How does a small protein hold on to a surface that is part oily and part polar? Our target, a DUF960 domain-containing protein from Eubacteriales, sets leucines and aromatic rings beside charged side chains and an exposed stretch of backbone. A binder has to cover the first kind without leaving the second short of hydrogen bonds.

The target sequence, possibly one domain of the protein, is: MFDKERYITRGIMEQINPLIYLILWEMLDEKDVEEKDYLQVFDLKISEEEEGLQEIIHTQEKYNNSMKFYTNFGVNAKVYVIDTGESETMFLEGEL

We start from this nanobody: EVQLVESGGGLVQAGGSLRLSCVASGINIENDFLAWYRQPPGNERDWVATILNDDTAYADSVKGRFTVSRDNAKNTLYLQMNSLEPEDTATYYCWDRPNDIWGQGTLVTVSS

Predicted starting complex, target first:
Amino acid sequence: MFDKERYITRGIMEQINPLIYLILWEMLDEKDVEEKDYLQVFDLKISEEEEGLQEIIHTQEKYNNSMKFYTNFGVNAKVYVIDTGESETMFLEGEL
Amino acid sequence: EVQLVESGGGLVQAGGSLRLSCVASGINIENDFLAWYRQPPGNERDWVATILNDDTAYADSVKGRFTVSRDNAKNTLYLQMNSLEPEDTATYYCWDRPNDIWGQGTLVTVSS
């Protein structure tokens, strides 16, 4: 049983700094939701107003949360995590 | 015998500076995802800053005033805190993500 096995795609590995995608895992783990949706959505935006500001909007069906932080390696991306019951895989929009 | 030990906290006037240390023993923190958190009196623990290798990220509330760094030779994580404000008053904790280990905390009190 791979109930906690976590994977990232080559696209994630190549395009998203490890500090950032590890933050996405932490946001997913810190969420206090009674029932997790099988699909988690992270919208990563570099602020146009403040240099170095990374914004992340985390959503699933009944839940919305956000995080902002300053970094030198921000990225614009839409990132998904899918839970198939046996594993959790993080991938980029368009990798489907 | 694995532990993280914070030090360097104390009482400081607003506008002042402190440098916190987090010394690891029993584990090697090189290349670890490491973080500083703080817990203001009567409040929840808040994220402050993170370092992974040479990459850093900072909470909005500390950007430009705090600097996280690591000295691999000393197996030590640092937080340089400048331009301190009374709102920075908290117990500061270090966290090593791979081992899920927290330090005991060091108290910082910023007086006006």

Numbering runs sequentially along each chain, with no antibody scheme. Every structure and binding outcome here is predicted, and none is measured.

At the outset, the binder's Phe33, in CDR1, lies against the target's helical residues Leu19, Leu22 and Ile23. CDR2 reaches from Pro18 and Leu19 to the strand carrying Phe69 and Tyr70, and Arg97 in CDR3 forms a salt bridge with the target's Glu26. Each step makes changes to the binder, working from the best design so far.

## Step 1: positions 50 and 52

The variant Thr50Ile+Leu52Met has a predicted affinity similar to the starting design's. In CDR2, Ile50 keeps threonine's contact with the target's Leu19 and adds Ile23, while Met52 extends leucine's reach from Pro18 and Leu19 to Leu22. The extra hydrophobic contact brings no clear gain, so we keep the starting design.

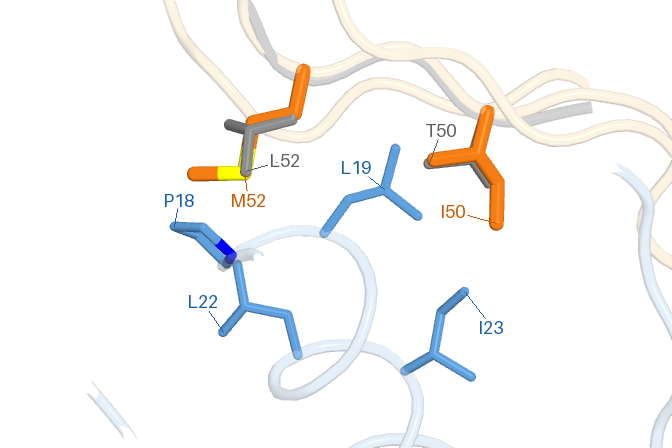
Thr50Ile and Leu52Met beside Pro18, Leu19, Leu22 and Ile23, with old side chains gray, new ones orange and target residues blue. Each close-up shows one of several predicted models, with close polar atoms joined by dashes; only those that persist from model to model count as bonds in the text.

## Step 2: positions 50 and 58

The predicted verdict on Thr50Ser+Tyr58Ile is an improvement. The smaller Ser50 only grazes the target's Leu19. Ile58 keeps the backbone-to-backbone hydrogen bond with the target's Tyr70, and the binder's Asp60 gains contact with Lys68. These contacts do not readily explain the gain, but both changes go forward.

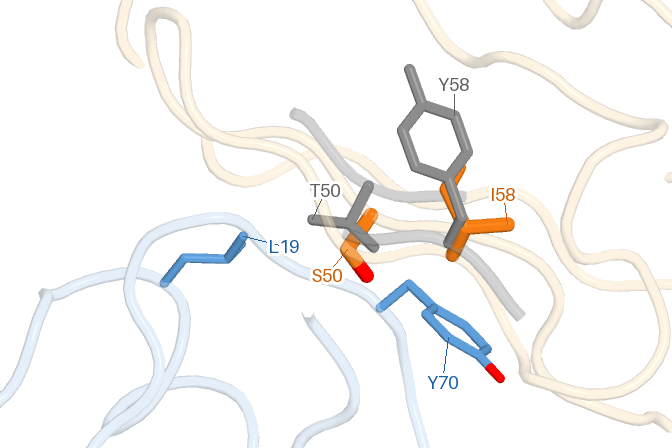
Thr50Ser and Tyr58Ile with the target's Leu19 and Tyr70.

## Step 3: positions 57 and 97

Ala57Trp+Arg97Thr is likely a large setback, with no reliable complex predicted. Ala57 sits against the target's Phe69, where tryptophan may not fit, and threonine cannot replace arginine's salt bridge to Glu26. Either could be responsible.

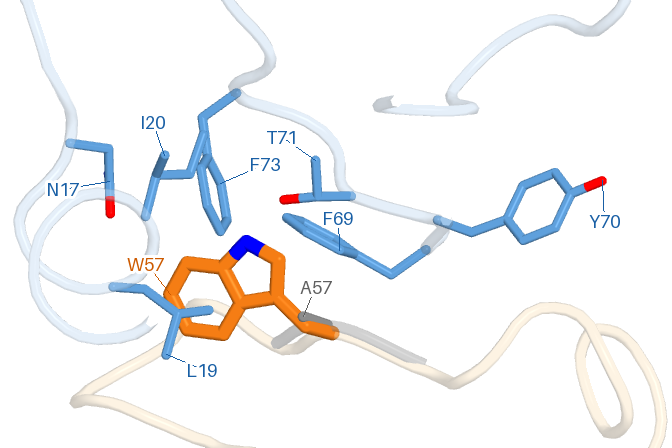
Ala57Trp laid onto the earlier pose, near the target's Leu19, Ile20, Phe69 and Thr71.

## Step 4: positions 33, 52 and 56

Phe33Gln+Leu52Glu+Thr56Ile has far lower predicted affinity than the best design so far, and no dependable pose. Phe33 and Leu52 cover the target's hydrophobic helix around Leu19, so an amide and an acid there would plausibly resist burial. Thr56 bonds to Thr71 through backbone, which isoleucine could in principle preserve.

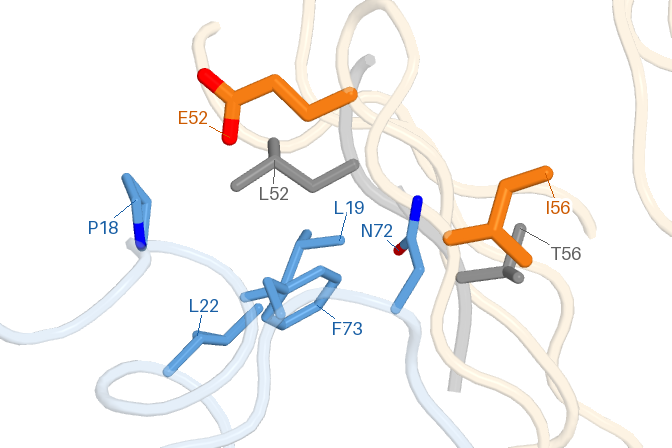
Leu52Glu and Thr56Ile with the target's Pro18, Leu19, Leu22, Asn72 and Phe73.

## Step 5: positions 55, 57 and 59

For Asp55Glu+Ala57Met+Ala59Ser, the prediction is a large setback, without a trustworthy pose. Asp55 hydrogen-bonds to the target's Asn17 and touches Leu19 and Phe73, Ala57 meets Phe69, and Ala59 merely brushes the strand. All the replacements are larger, so crowding is a possible cause.

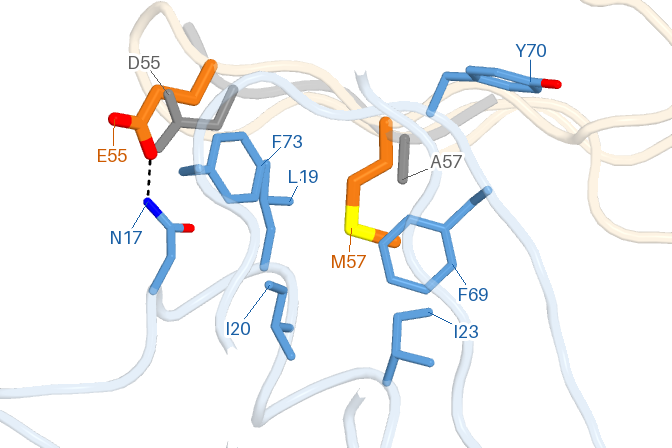
Asp55Glu and Ala57Met near the target's Asn17, Leu19, Phe69 and Phe73.

## Step 6: positions 52, 55 and 58

Leu52Met+Asp55Ala+Ile58Tyr is likely an improvement in predicted binding. Met52 again adds the target's Leu22, and the restored Tyr58 keeps its backbone bond. Ala55 gives up the hydrogen bond to Asn17 but stays against Leu19 and Phe73. Nearby, the binder's Asp54 and Thr56 gain backbone hydrogen bonds to the target's Asn72, and Asp54 meets Phe73.

Removing a charge from hydrophobic surroundings may let this loop settle closer, although we cannot credit any one change. All three go forward.

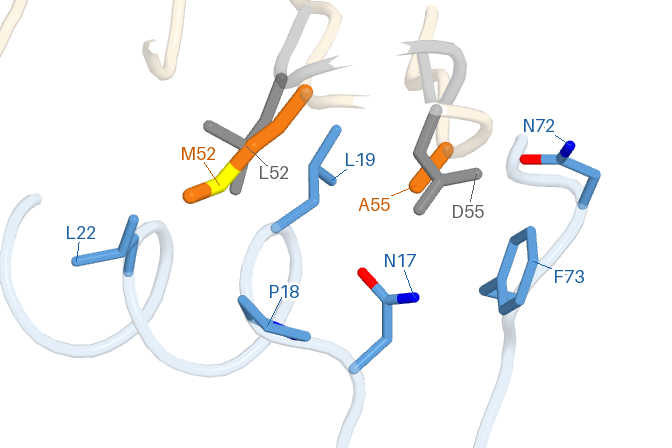
Leu52Met and Asp55Ala with the target's Asn17, Pro18, Leu19, Leu22, Asn72 and Phe73.

## Step 7: positions 33 and 54

The variant Phe33Ile+Asp54Ile is predicted to bind far more weakly than the best design so far. Ile54 keeps aspartate's contacts, but Ile33 trades the target's Ile23 for Pro18. The binder's Met52 loses Leu22, its Trp95 loses Glu26, and its Arg97 comes against Leu22. Perhaps the ring was holding its neighbors in place.

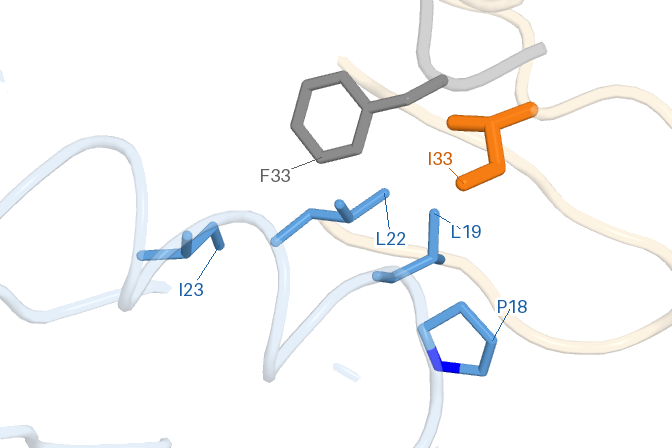
Phe33Ile with the target's Pro18, Leu19, Leu22 and Ile23.

## Step 8: positions 33, 54 and 58

The computed verdict on Phe33Ile+Asp54Leu+Tyr58Leu is a large setback. Both leucines preserve the backbone bonds, but Ile33 now reaches only the target's Leu19, and Met52, Trp95 and Arg97 alter their contacts as before. A new salt bridge from the binder's Lys63 to the target's Glu50 does not make up the loss.

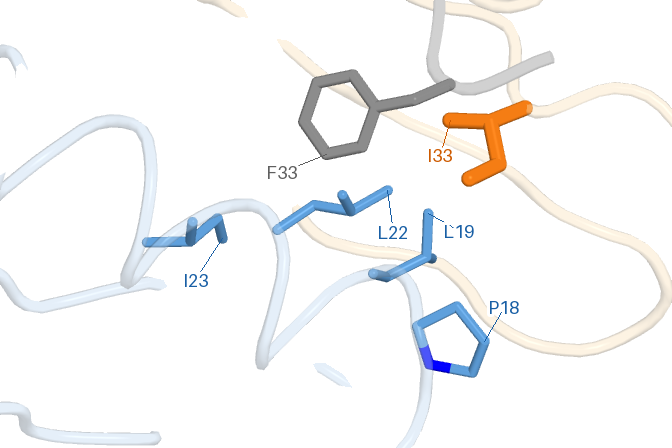
Phe33Ile beside the target's helical residues Pro18, Leu19, Leu22 and Ile23.

## Step 9: positions 33 and 55

Phe33Met+Ala55Thr is likely a setback in the model. Met33 holds the target's Leu19 and Leu22 but misses Ile23, so a flexible chain seems only a partial substitute for the ring. Thr55 keeps alanine's contacts, while the neighboring Asp54 loses the target's Phe73.

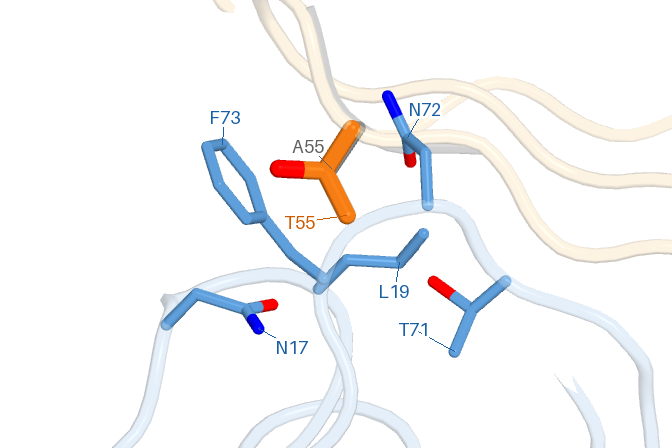
Ala55Thr among the target's Asn17, Leu19, Thr71, Asn72 and Phe73.

## Step 10: positions 33 and 58

Predicted affinity for Phe33Gly+Tyr58Phe is far lower than for the best design so far. Phe58 sheds only a hydroxyl and keeps the backbone bond to the target's Tyr70. Glycine, with no side chain, makes no lasting contact with the helix, and is the likelier cause.

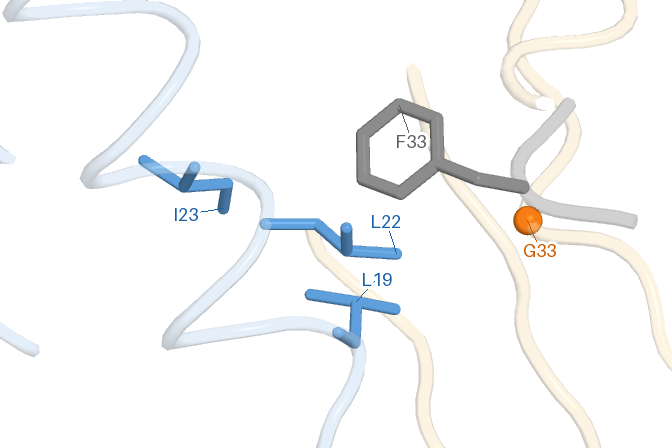
Phe33Gly opposite the target's Leu19, Leu22 and Ile23.

## Step 11: positions 33 and 51

For Phe33Leu+Ile51Pro, the computed result is a large setback, and no convincing complex emerges. Leucine offers the target's helix less surface than phenylalanine. Ile51 hardly touches the target's Leu19, but proline removes a backbone hydrogen-bond donor and may distort the start of CDR2.

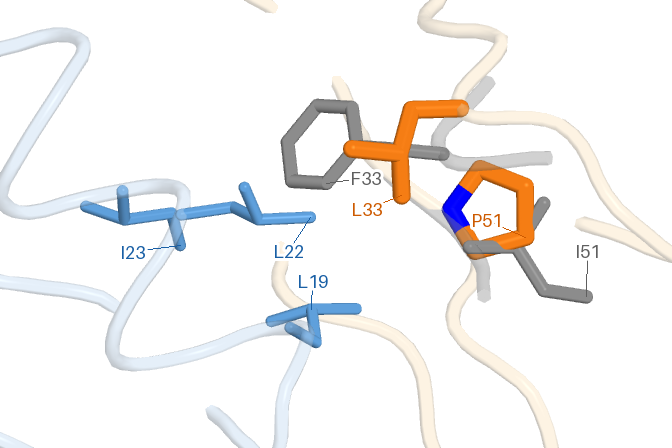
Phe33Leu and Ile51Pro laid onto the earlier pose, with the target's Leu19, Leu22 and Ile23.

## Step 12: positions 33 and 51

Phe33Leu+Ile51Tyr is likely a setback by prediction. Leu33 retains only the target's Leu22, the binder's Trp95 loses Glu26, and Tyr51 skims Leu19 just as isoleucine does. Since Leu33 yields a pose here, proline probably deepened the previous loss.

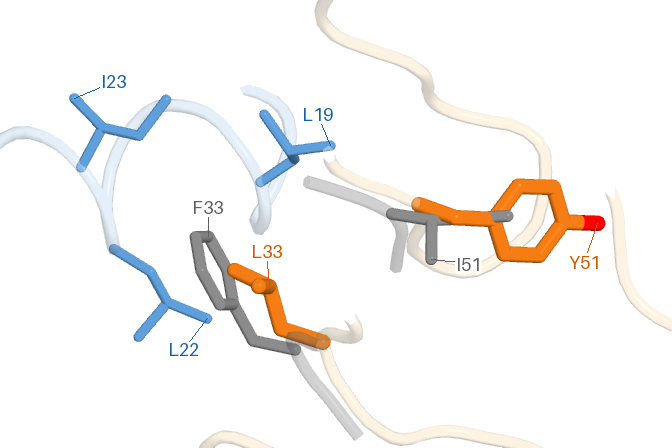
Phe33Leu and Ile51Tyr with the target's Leu19, Leu22 and Ile23.

## Step 13: positions 33 and 58

The variant Phe33Ile+Tyr58Phe has far lower modelled affinity than the best design so far. Phe58 keeps its backbone bond, while Ile33 touches the target's Leu19 and Leu22 but not Ile23. The rearrangement around Met52, Trp95 and Arg97 returns. Seeing it with different accompanying changes points toward Ile33 as the cause.

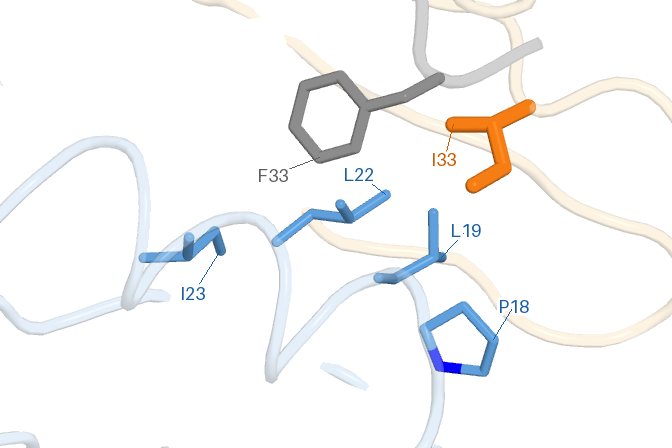
Phe33Ile near the target's Pro18, Leu19, Leu22 and Ile23.

## Step 14: positions 33, 50 and 58

The predicted verdict on Phe33Tyr+Ser50Tyr+Tyr58Pro is a large setback, with no reliable pose. Tyr33 brings a hydroxyl to the target's hydrophobic helix, and Tyr50 puts a bulky ring where serine just reaches Leu19. Pro58 lacks the backbone NH that could serve in pairing with Tyr70. We cannot separate these possible costs.

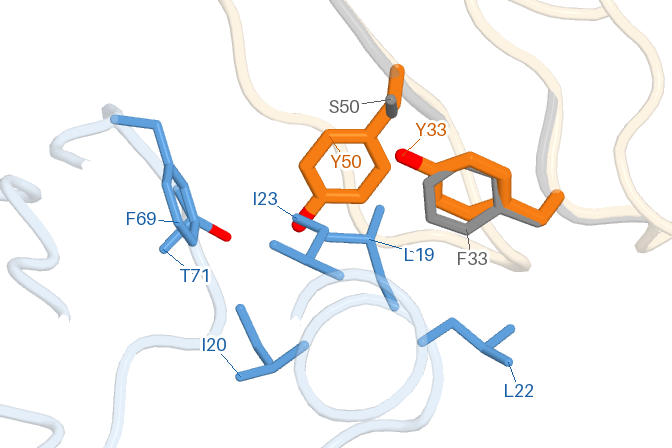
Phe33Tyr and Ser50Tyr laid onto the earlier pose, near the target's Leu19, Leu22, Ile23 and Phe69.

## Step 15: positions 50 and 59

Ser50Ile+Ala59Thr is likely an improvement in computed binding. Where serine grazes the target's Leu19, Ile50 rests against both Leu19 and Ile23. Thr59 lightly touches Tyr70, where alanine has no steady contact, and the binder's Trp47 loses the target's Met67.

Fuller cover of the helix is a tempting explanation. But Ile50 makes the same contacts in step 1 without a gain, so any benefit may depend on Ala55 or Thr59. Both changes go forward.

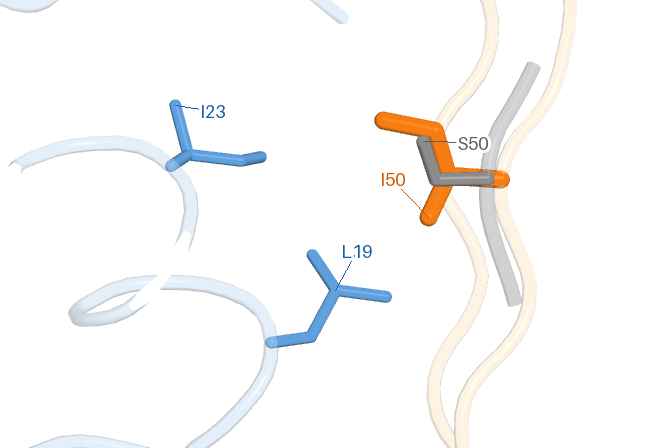
Ser50Ile with the target's Leu19 and Ile23.

## Step 16: positions 54 and 58

Asp54Asn+Tyr58Ala has lower predicted affinity than the best design so far. Asn54 keeps the contacts with the target's Asn72 and Phe73, and Ala58 keeps the bond to Tyr70. The binder's Trp47 even regains Met67, and its Lys63 pairs with Glu50. The contacts leave this loss unexplained.

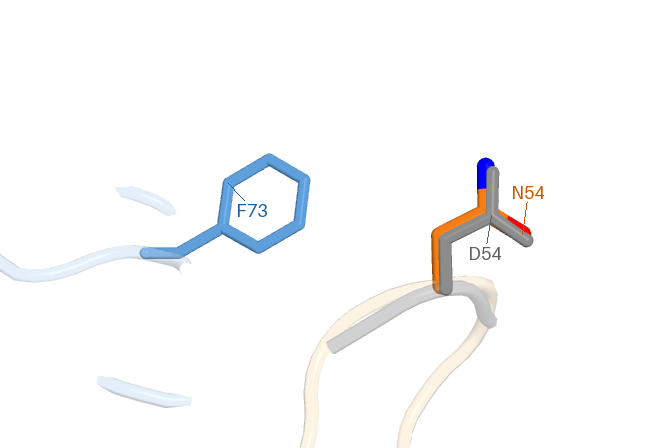
Asp54Asn beside the target's Phe73.

## Step 17: positions 33 and 58

For Phe33Asn+Tyr58Asp, the prediction is a large setback. Asp58 keeps the backbone bond and also leans on the target's Tyr70, though the binder's Lys63 loses that contact. Small, polar Asn33 finds no steady partner, and Arg97 lies less closely against Glu26. Uncovering the hydrophobic helix is the probable cost.

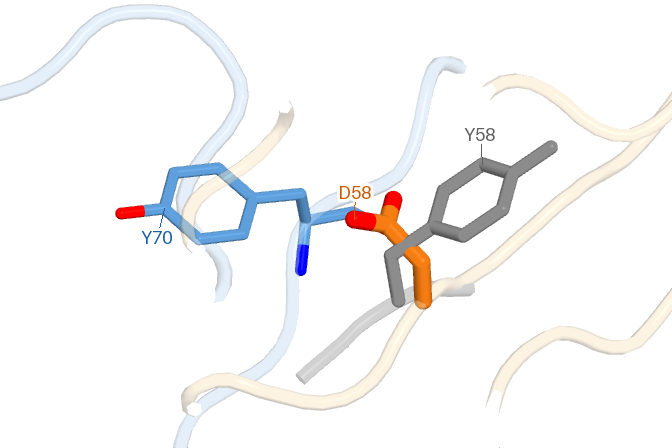
Tyr58Asp with the target's Tyr70.

## Step 18: positions 55 and 97

Ala55Arg+Arg97Ala is likely a large setback, with no credible pose predicted. It puts a long, charged side chain where alanine meets the target's Leu19 and Phe73, and removes the salt bridge to Glu26. Either could hurt.

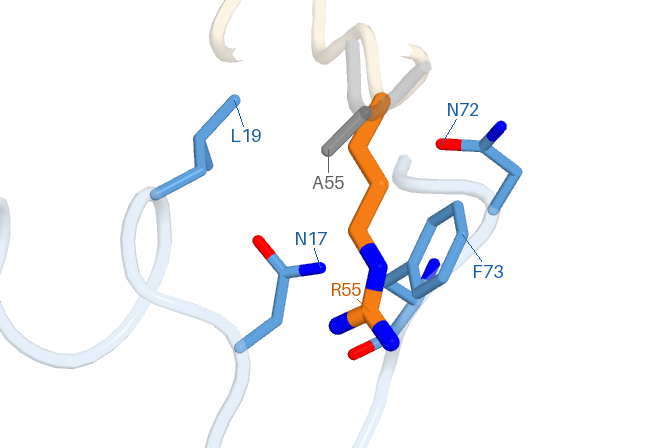
Ala55Arg laid onto the earlier pose, among the target's Asn17, Leu19, Asn72 and Phe73.

## What the predictions favor

The best design overall comes from step 15. It differs from the start by Thr50Ile+Leu52Met+Asp55Ala+Ala59Thr, has a confidently modelled interface, and is predicted to bind far better.

Its sequence is: EVQLVESGGGLVQAGGSLRLSCVASGINIENDFLAWYRQPPGNERDWVAIIMNDATAYTDSVKGRFTVSRDNAKNTLYLQMNSLEPEDTATYYCWDRPNDIWGQGTLVTVSS

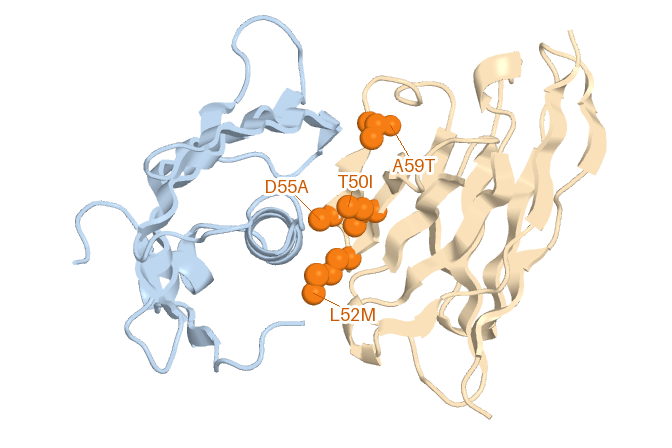
The final complex, with the target pale blue, the binder pale orange and side chains that differ from the start as orange spheres.

So what does this target want? The predictions favor hydrophobic cover for its helix from Pro18 to Ile23, supplied by the binder's Phe33, Ile50 and Met52. Phenylalanine at 33 has the strongest case: every variant replacing it fares worse, although each carries other changes too.

Along the target's strand and loop, they favor small residues at binder positions 55 and 57, against Phe73 and Phe69, with backbone hydrogen bonds from Asp54, Thr56 and Tyr58 to the stretch from Tyr70 to Asn72. The bond at 58 survives many side chains, but keeping it does not guarantee a good outcome. At the edges, the binder's Trp47 meets Phe69, Asp60 and Lys63 meet Tyr70, and Arg97 offers a positive charge to Glu26.

The predictions argue against smaller or polar residues at 33, charge against the hydrophobic helix, bulk at 55 or 57, proline at 51 or 58, and giving up Arg97, with the caution that each was seen only in combination with other changes.